# Stepwise substitutions in a nanobody against a DUF1127 protein

The target is a DUF1127 domain-containing protein from Tropicimonas.

Target sequence: MAMNDVALGTLPGVSPLRTLRANFADWRRRRAIFWQTYRELDSMSDRELADLRMCRADFYYLAKCKAEAAV

Starting nanobody, numbered sequentially along the chain: QVQLQESGGGLVQPGGSLRLSCAASGRISSLYIMGWFRQAPGKGREFVASISWSDGSTDYTDSVKGRFTISRDNAKNTMYLQMNNLKPEDTATYYCARQAAALAGLPWGRYAHWGQGTQVTVSS

Predicted complex (target, then binder):
């Protein structure tokens, strides 16, 4: 998919460089939330997971959902 | 298997106060968020308040803000709901439950381990 200069340069009061910087900051934040969520889920015992009706097979998906919901 | 037991419900006049307790049969991990829910006759369960077991952060539904206070006692594995200025619309069976703190903010019903409930009735 080709991105044209008009899409990057037409936002009011926003330079292309500031937009790229903001997108990178959002990506870093989502990535951090993903791994924090995954590690927290992975730290739970099998008994704790059973109490919450959770299984380890869902951790990746759940961490992804949590990271996407944050921004 | 950990069980949650609610207590402290009763009959009270409008403007009165009650304090509900939710005792866990075992240690509550810092990995949990604990919550209070209520269910009026003929209606679904609705969220009332929650508290993070790790740092004590709280959240409340709008209709109870300023009147209800959720708190915890880590040593007793117990959370509390102080209900002040009670109104007839607060009449319900109150339940406690818990969820994984990692999933806080997601809109799914990830709360589990529901107690038996305690009846709160507010009538003139």
């Amino acid at each position: 998919m080709a991105m044209n200069d008009v899409a990057l340069g037409t936002l009011p009061g926003v330079s292309p460089l500031r937009t790229l910087r903001a997108n990178f900051a959002d990506w870093r934040r989502r990535r951090a939330i993903f791994w924090q969520t995954y590690r927290e889920l992975d730290s739970m015992s099998d008994r704790e997971l059973a109490d919450l009706r959770m299984c380890r097979a869902d951790f990746y998906y759940l961490a992804k959902c949590k990271a996407e919901a944050a921004v | 298997q950990v069980q949650l037991q609610e207590s402290g419900g009763g009959l009270v006049q409008p403007g009165g106060s009650l304090r509900l307790s939710c005792a866990a049969s075992g240690r509550i991990s810092s990995l949990y968020i604990m919550g209070w829910f209520r269910q009026a006759p003929g209606k679904g369960r609705e969220f009332v308040a929650s508290i993070s077991w790790s740092d004590g952060s709280t959240d409340y539904t709008d209709s109870v803000k300023g009147r209800f206070t959720i708190s915890r006692d880590n040593a007793k594995n117990t959370m509390y709901l102080q209900m002040n200025n009670l109104k007839p619309e607060d009449t319900a069976t109150y339940y406690c439950a818990r969820q994984a703190a990692a999933l806080a903010g997601l809109p799914w019903g990830r709360y589990a381990h529901w107690g038996q409930g305690t009846q709160v009735t507010v009538s003139s």

All structures and binding effects described here are computed predictions, not measurements.

## Step 1: L31I, A100H and L106Y

The starting nanobody is the first template. Its L31 and A100 rest on target M44, and its L106 on target K66.

Prediction: these substitutions in the binder weaken binding. No reliable pose emerges, so the cause is unclear, and the template stays.

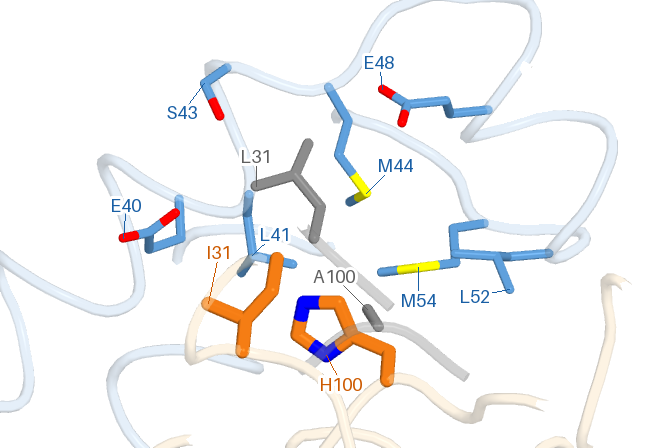
A100H and L31I near target M44, E48 and L52, with old side chains gray, new ones orange and target residues blue. Only one of the repeated predictions is pictured each time, with dashes for its possible hydrogen bonds; a bond that most other predictions lack is treated as absent in the text.

## Step 2: S29Y, L103M and H113D

Binder L103 sits against the target's hydrophobic L41, M54 and L62. S29 grazes target E48, and H113 meets target D51.

In this variant, the binder's predicted hold is weaker. Its placement is uncertain, though flexible methionine may fit the hydrophobic patch less well than leucine.

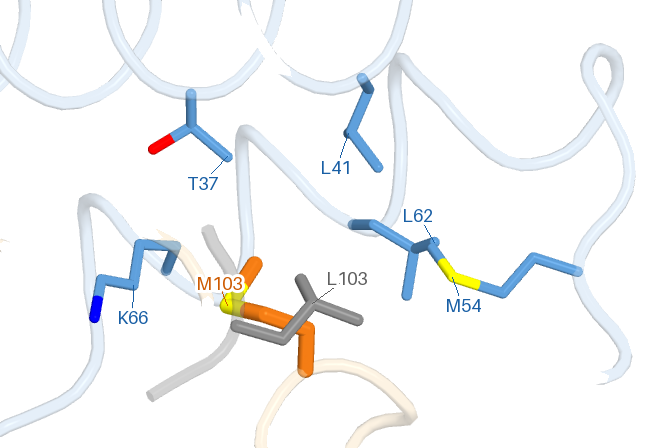
L103M near target L41, M54 and L62.

## Step 3: Y32M, Q99M, A102V and R110D

Binder A102 lies against target T37, E40 and L41, with a backbone hydrogen bond to K66. Y32 contacts target L52, which Q99 only brushes, and R110 skims target L62.

These substitutions leave predicted affinity about as it is, and the template stays. M32 and V102 preserve their predecessors' contacts, which may explain the tolerance. Elsewhere, gains may offset losses: binder Y111 reaches target L62, for example, while R98 loses its salt bridge to target D51.

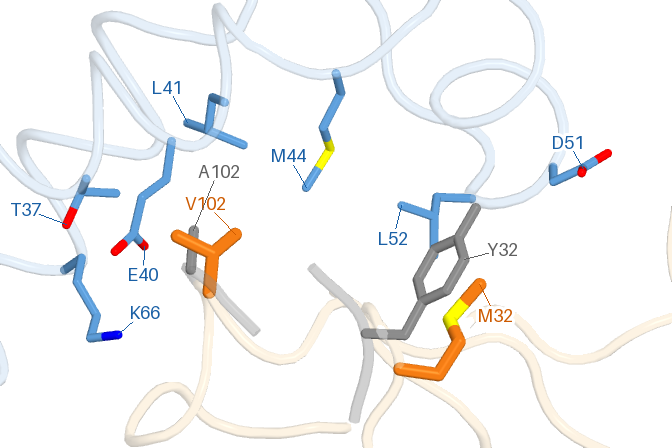
A102V and Y32M near target T37, E40, L41 and L52.

## Step 4: A100M

The small methyl group of binder A100 touches target M44.

Predicted affinity for A100M is compromised. No dependable pose shows why, but methionine may be too long for the available space.

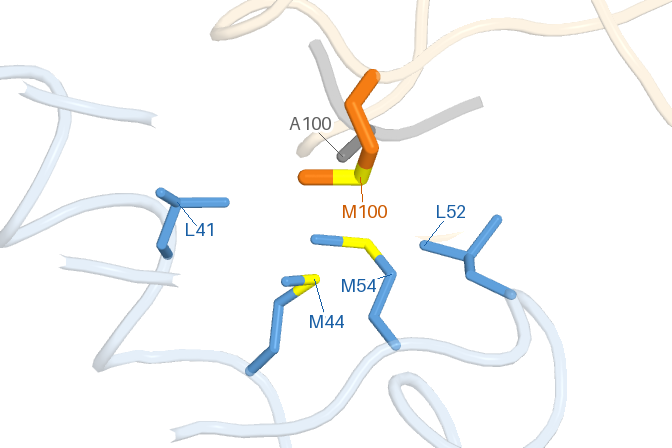
A100M near target M44, L52 and M54.

## Step 5: S29F, Y32S, R98K and R110S

Binder R98 pairs with target D51 and, like Y32, leans on target L52. S29 and R110 lightly touch target E48 and L62, respectively.

Given these substitutions, binding is expected to diminish. The complex is poorly defined, but losing the ring at position 32 plausibly contributes.

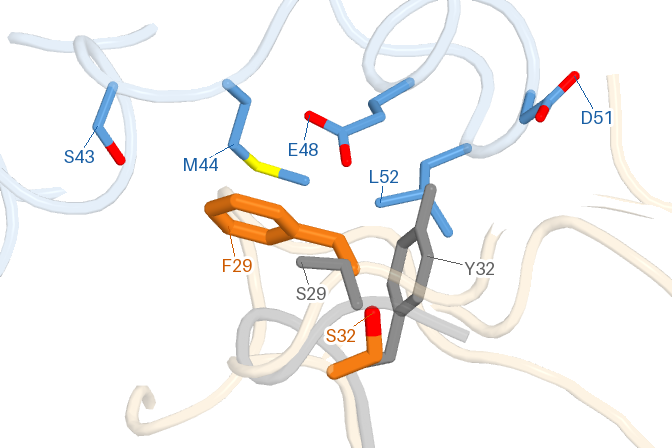
S29F and Y32S, laid onto the template's pose, near target E48, D51 and L52.

## Step 6: A102L

Binder A102 nestles against the target's helical residues T37, E40 and L41.

Prediction: A102L in the binder weakens binding. No convincing pose results. Since valine is tolerated in step 3, albeit alongside other substitutions, leucine probably exceeds a size limit.

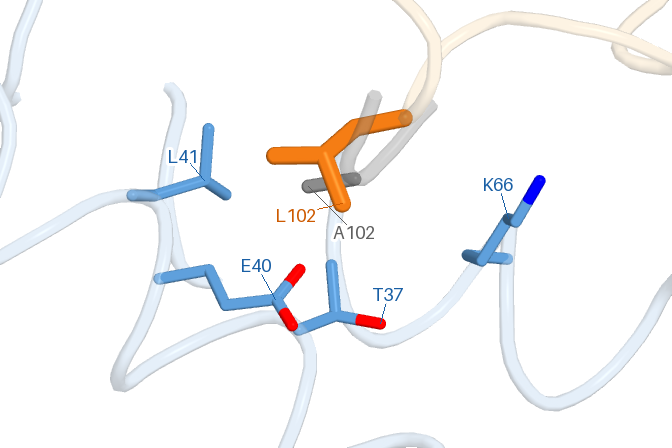
A102L near target T37, E40 and L41.

## Step 7: Y32L, A102G, A104R and W108D

Binder A102 and A104 both make backbone hydrogen bonds to target K66. Y32 touches target L52, while W108 has no steady partner.

This variant's modelled hold on the target is weaker. With its position unresolved, no single substitution can be blamed, although glycine may loosen the CDR3 loop.

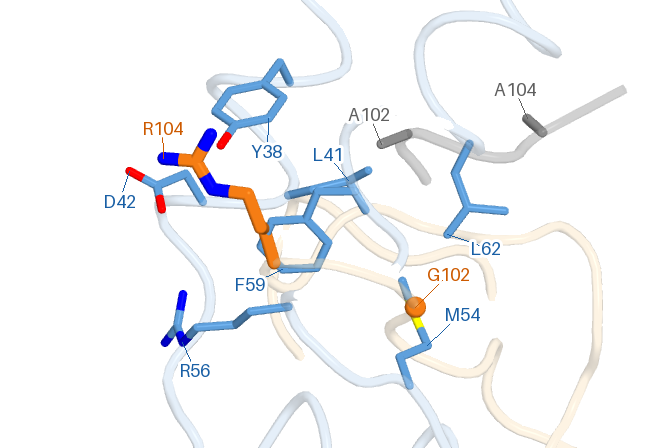
A102G and A104R, laid onto the template's pose, near target L41, F59 and L62.

## Step 8: L31N, A100L and Y111G

Binder L31 and A100 share target M44, while Y111 makes no lasting contact.

These substitutions leave computed affinity roughly as it is and are not kept. L100 spans target M44, L52 and M54, and binder R110 pairs with target D58, perhaps offsetting the contact lost at position 31. Leucine's branched shape may fit where methionine does not, or the accompanying substitutions may make room.

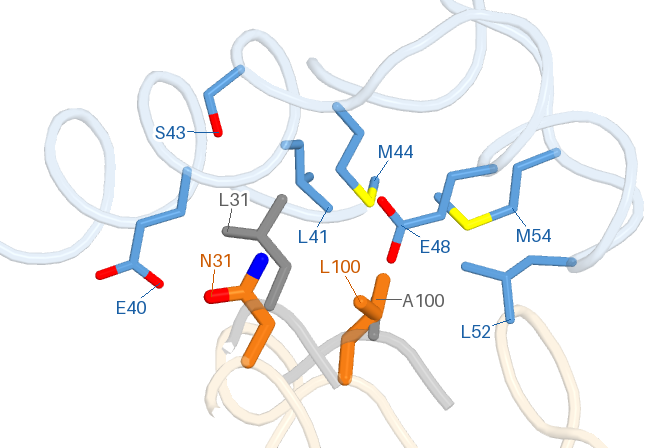
A100L and L31N near target M44, L52 and M54.

## Step 9: L31F, A100P, L103T and W108Y

Binder L31 and A100 contact target M44, and L103 covers target L41, M54 and L62. W108 lacks a stable contact.

Predicted affinity for this set is compromised. There is no trustworthy pose, but proline may strain the loop, and threonine offers less hydrophobic surface.

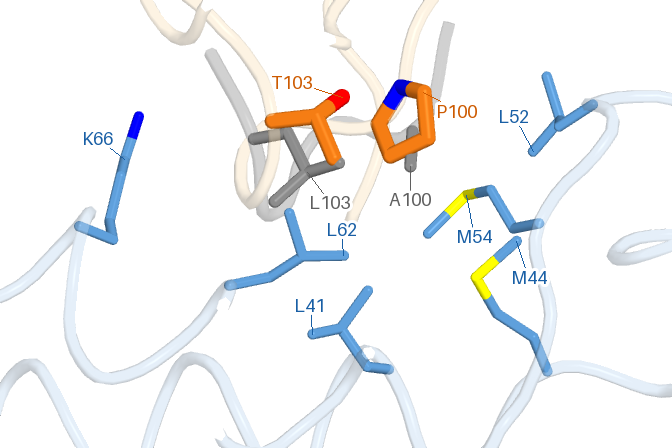
L103T and A100P near target L41, M44, M54 and L62.

## Step 10: S29G, A100Y and A102H

Binder S29 brushes target E48, A100 meets target M44, and A102 faces target T37, E40 and L41.

Given these substitutions, expected binding is diminished. The binding geometry is uncertain, though rings in place of both alanines could crowd the interface.

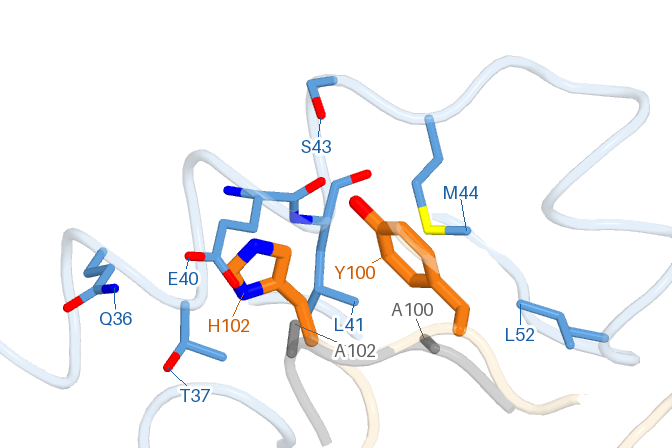
A102H and A100Y, laid onto the template's pose, near target T37, E40 and M44.

## Step 11: Y32F

Binder Y32, in CDR1, rests on target L52. Phenylalanine lacks only its hydroxyl.

Prediction: Y32F in the binder strengthens binding, and this variant becomes the template. F32 contacts target M44 and E48 as well as L52, and binder L106 gains target C65. Without a polar group to satisfy, the ring probably settles more closely against the target.

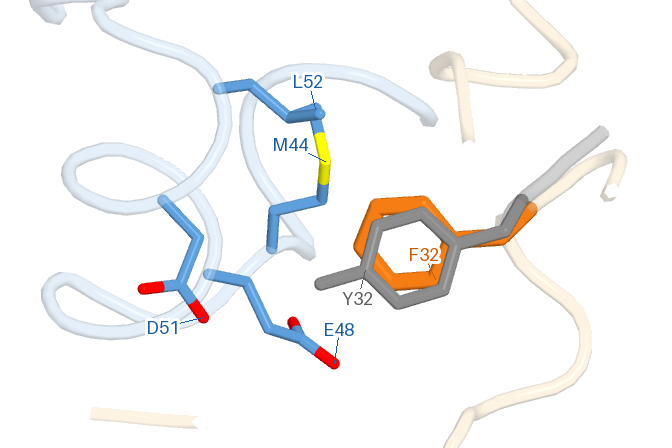
Y32F near target M44, E48 and L52.

## Step 12: L31R, F32L, A100D and A104G

Binder L31, F32 and A100 all touch target M44, with F32 also reaching E48 and L52. A104 makes a backbone hydrogen bond to target K66.

In this variant, the predicted hold is far weaker. No pose is well supported, but removing the ring while placing aspartate beside a hydrophobic surface could be costly.

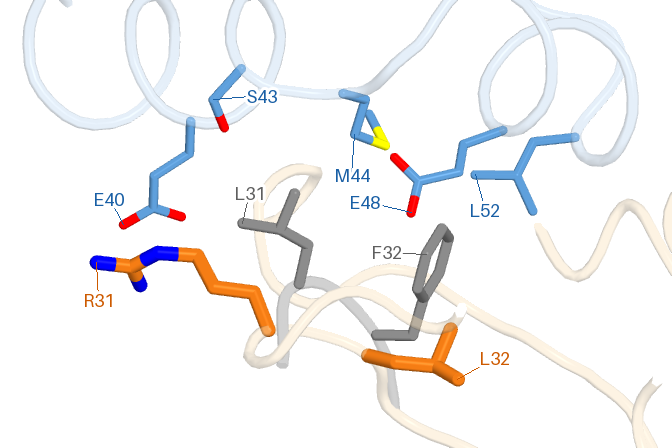
L31R and F32L, laid onto the template's pose, near target M44, E48 and L52.

## Step 13: R27P

Binder R27, in CDR1, has no consistent target contact.

R27P leaves predicted affinity essentially as it is, so the template stays. Proline finds no partner either, which likely explains the indifference.

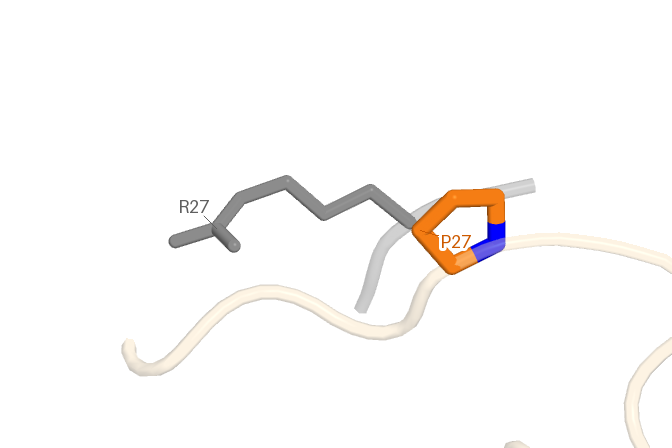
R27P, with no target residue close enough to draw.

## Step 14: R27P, L31K, A101S and W108F

In this template, L31 touches target M44, A101 grazes target E40 and K66, and W108 lies on target L62 and C65. R27 remains unengaged.

Predicted affinity for this set is improved, and all four substitutions enter the template. K31 retains target M44, adding a salt bridge to E48 and a hydrogen bond to the S43 backbone. P27, S101 and F108 make no steady contacts. Binder F32 trades target M44 for D51, which loses its salt bridge to binder R98.

Although never tested alone, lysine is a plausible contributor: its hydrocarbon stem can pack like leucine while its charged tip reaches polar partners.

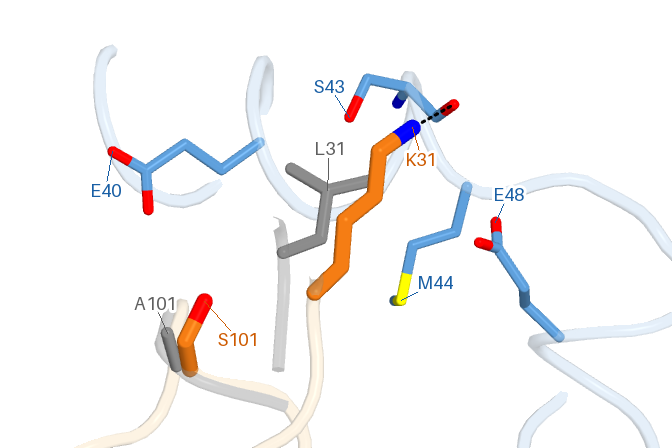
L31K and A101S near target E40, S43, M44 and E48.

## Step 15: F32L

Binder F32 now lies across target E48, D51 and L52.

Given F32L, binding is expected to diminish, so phenylalanine stays. Leucine keeps only target L52, while binder V2 and S29 lose contacts with target D51 and E48, respectively. The broad ring apparently provides reach and helps seat neighboring residues.

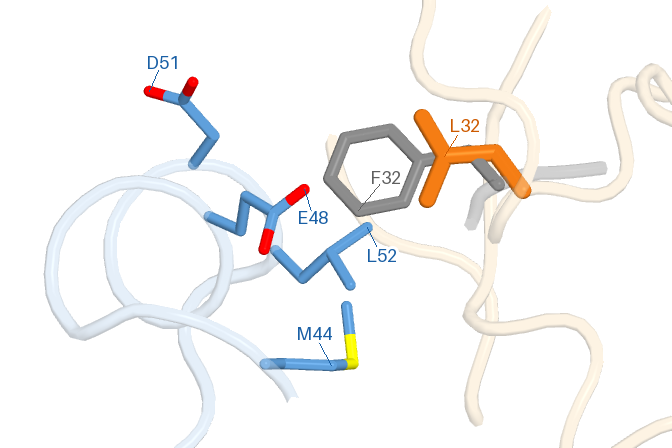
F32L near target E48, D51 and L52.

## Step 16: Q99V, F108W and G109D

Binder Q99 skims target L52, while F108 and G109 have no steady partners.

Prediction: these substitutions in the binder strengthen binding, and all three join the template. The new residues engage the target no more than the old ones. Binder Y111 gains target L62, but L103 loses target M54, and R98 approaches the like-charged target R53. These contacts do not explain the gain, which might reflect a change in loop shape.

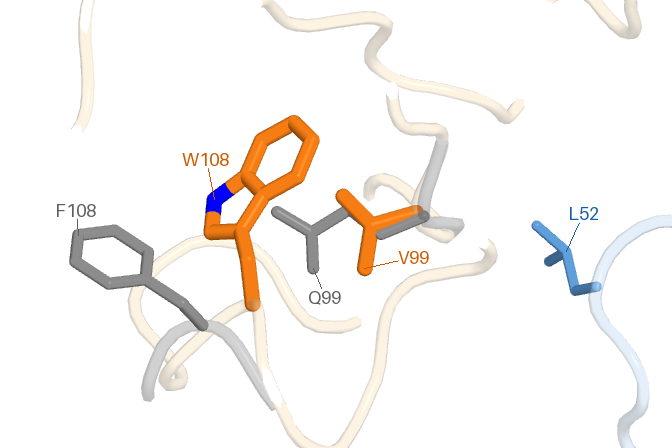
Q99V and F108W, shown with target L52.

## Step 17: P27R, K31R, F32L and A104G

Binder P27 brushes target R47 and D51, and K31 engages target S43, M44 and E48. F32 covers target E48, D51 and L52, while A104 hydrogen-bonds to target K66.

In this variant, the computed hold is weaker, and the template stays. R31 preserves the salt bridge and G104 the backbone bond, but L32 again keeps only target L52. Step 15 suggests that the missing ring accounts for at least part of the loss.

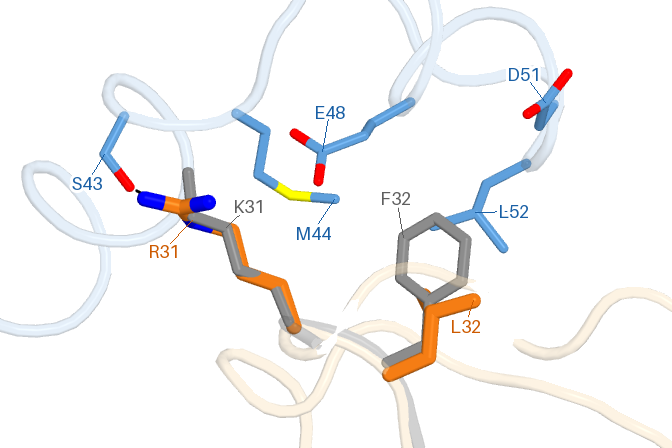
K31R and F32L near target S43, M44, E48 and L52.

## The resulting design

The best design comes from step 16 and carries R27P, L31K, Y32F, Q99V, A101S and G109D. It is predicted to bind far better than the start, with moderate confidence in the modelled interface.

Final sequence: QVQLQESGGGLVQPGGSLRLSCAASGPISSKFIMGWFRQAPGKGREFVASISWSDGSTDYTDSVKGRFTISRDNAKNTMYLQMNNLKPEDTATYYCARVASALAGLPWDRYAHWGQGTQVTVSS

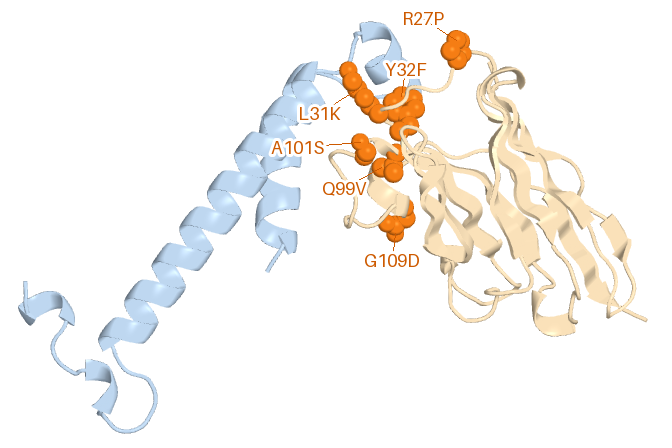
The final complex, with the target pale blue, the binder pale orange and side chains that differ from the start as orange spheres.

## What this target wants from a binder

In CDR1, the predictions favor phenylalanine at position 32, against target E48, D51 and L52. Single substitutions place it above both tyrosine and leucine. Less directly, they support lysine at 31, which combines packing on target M44 with a salt bridge to E48.

In CDR3, they favor alanine at 100, against target M44, and at 102, against target E40 and L41. The best design also retains hydrophobic L103 on target L41 and L62, L106 on target C65 and K66, and backbone hydrogen bonds from 102 and 104 to target K66. Binder R98 and H113 add hydrogen bonds to target D51 and R53, respectively.

The predictions argue against removing the ring at 32, placing methionine at 100, or enlarging 102 to leucine. Leucine at 100 and valine at 102 are tolerated in the combinations tried, but alanine remains the best-supported choice at both.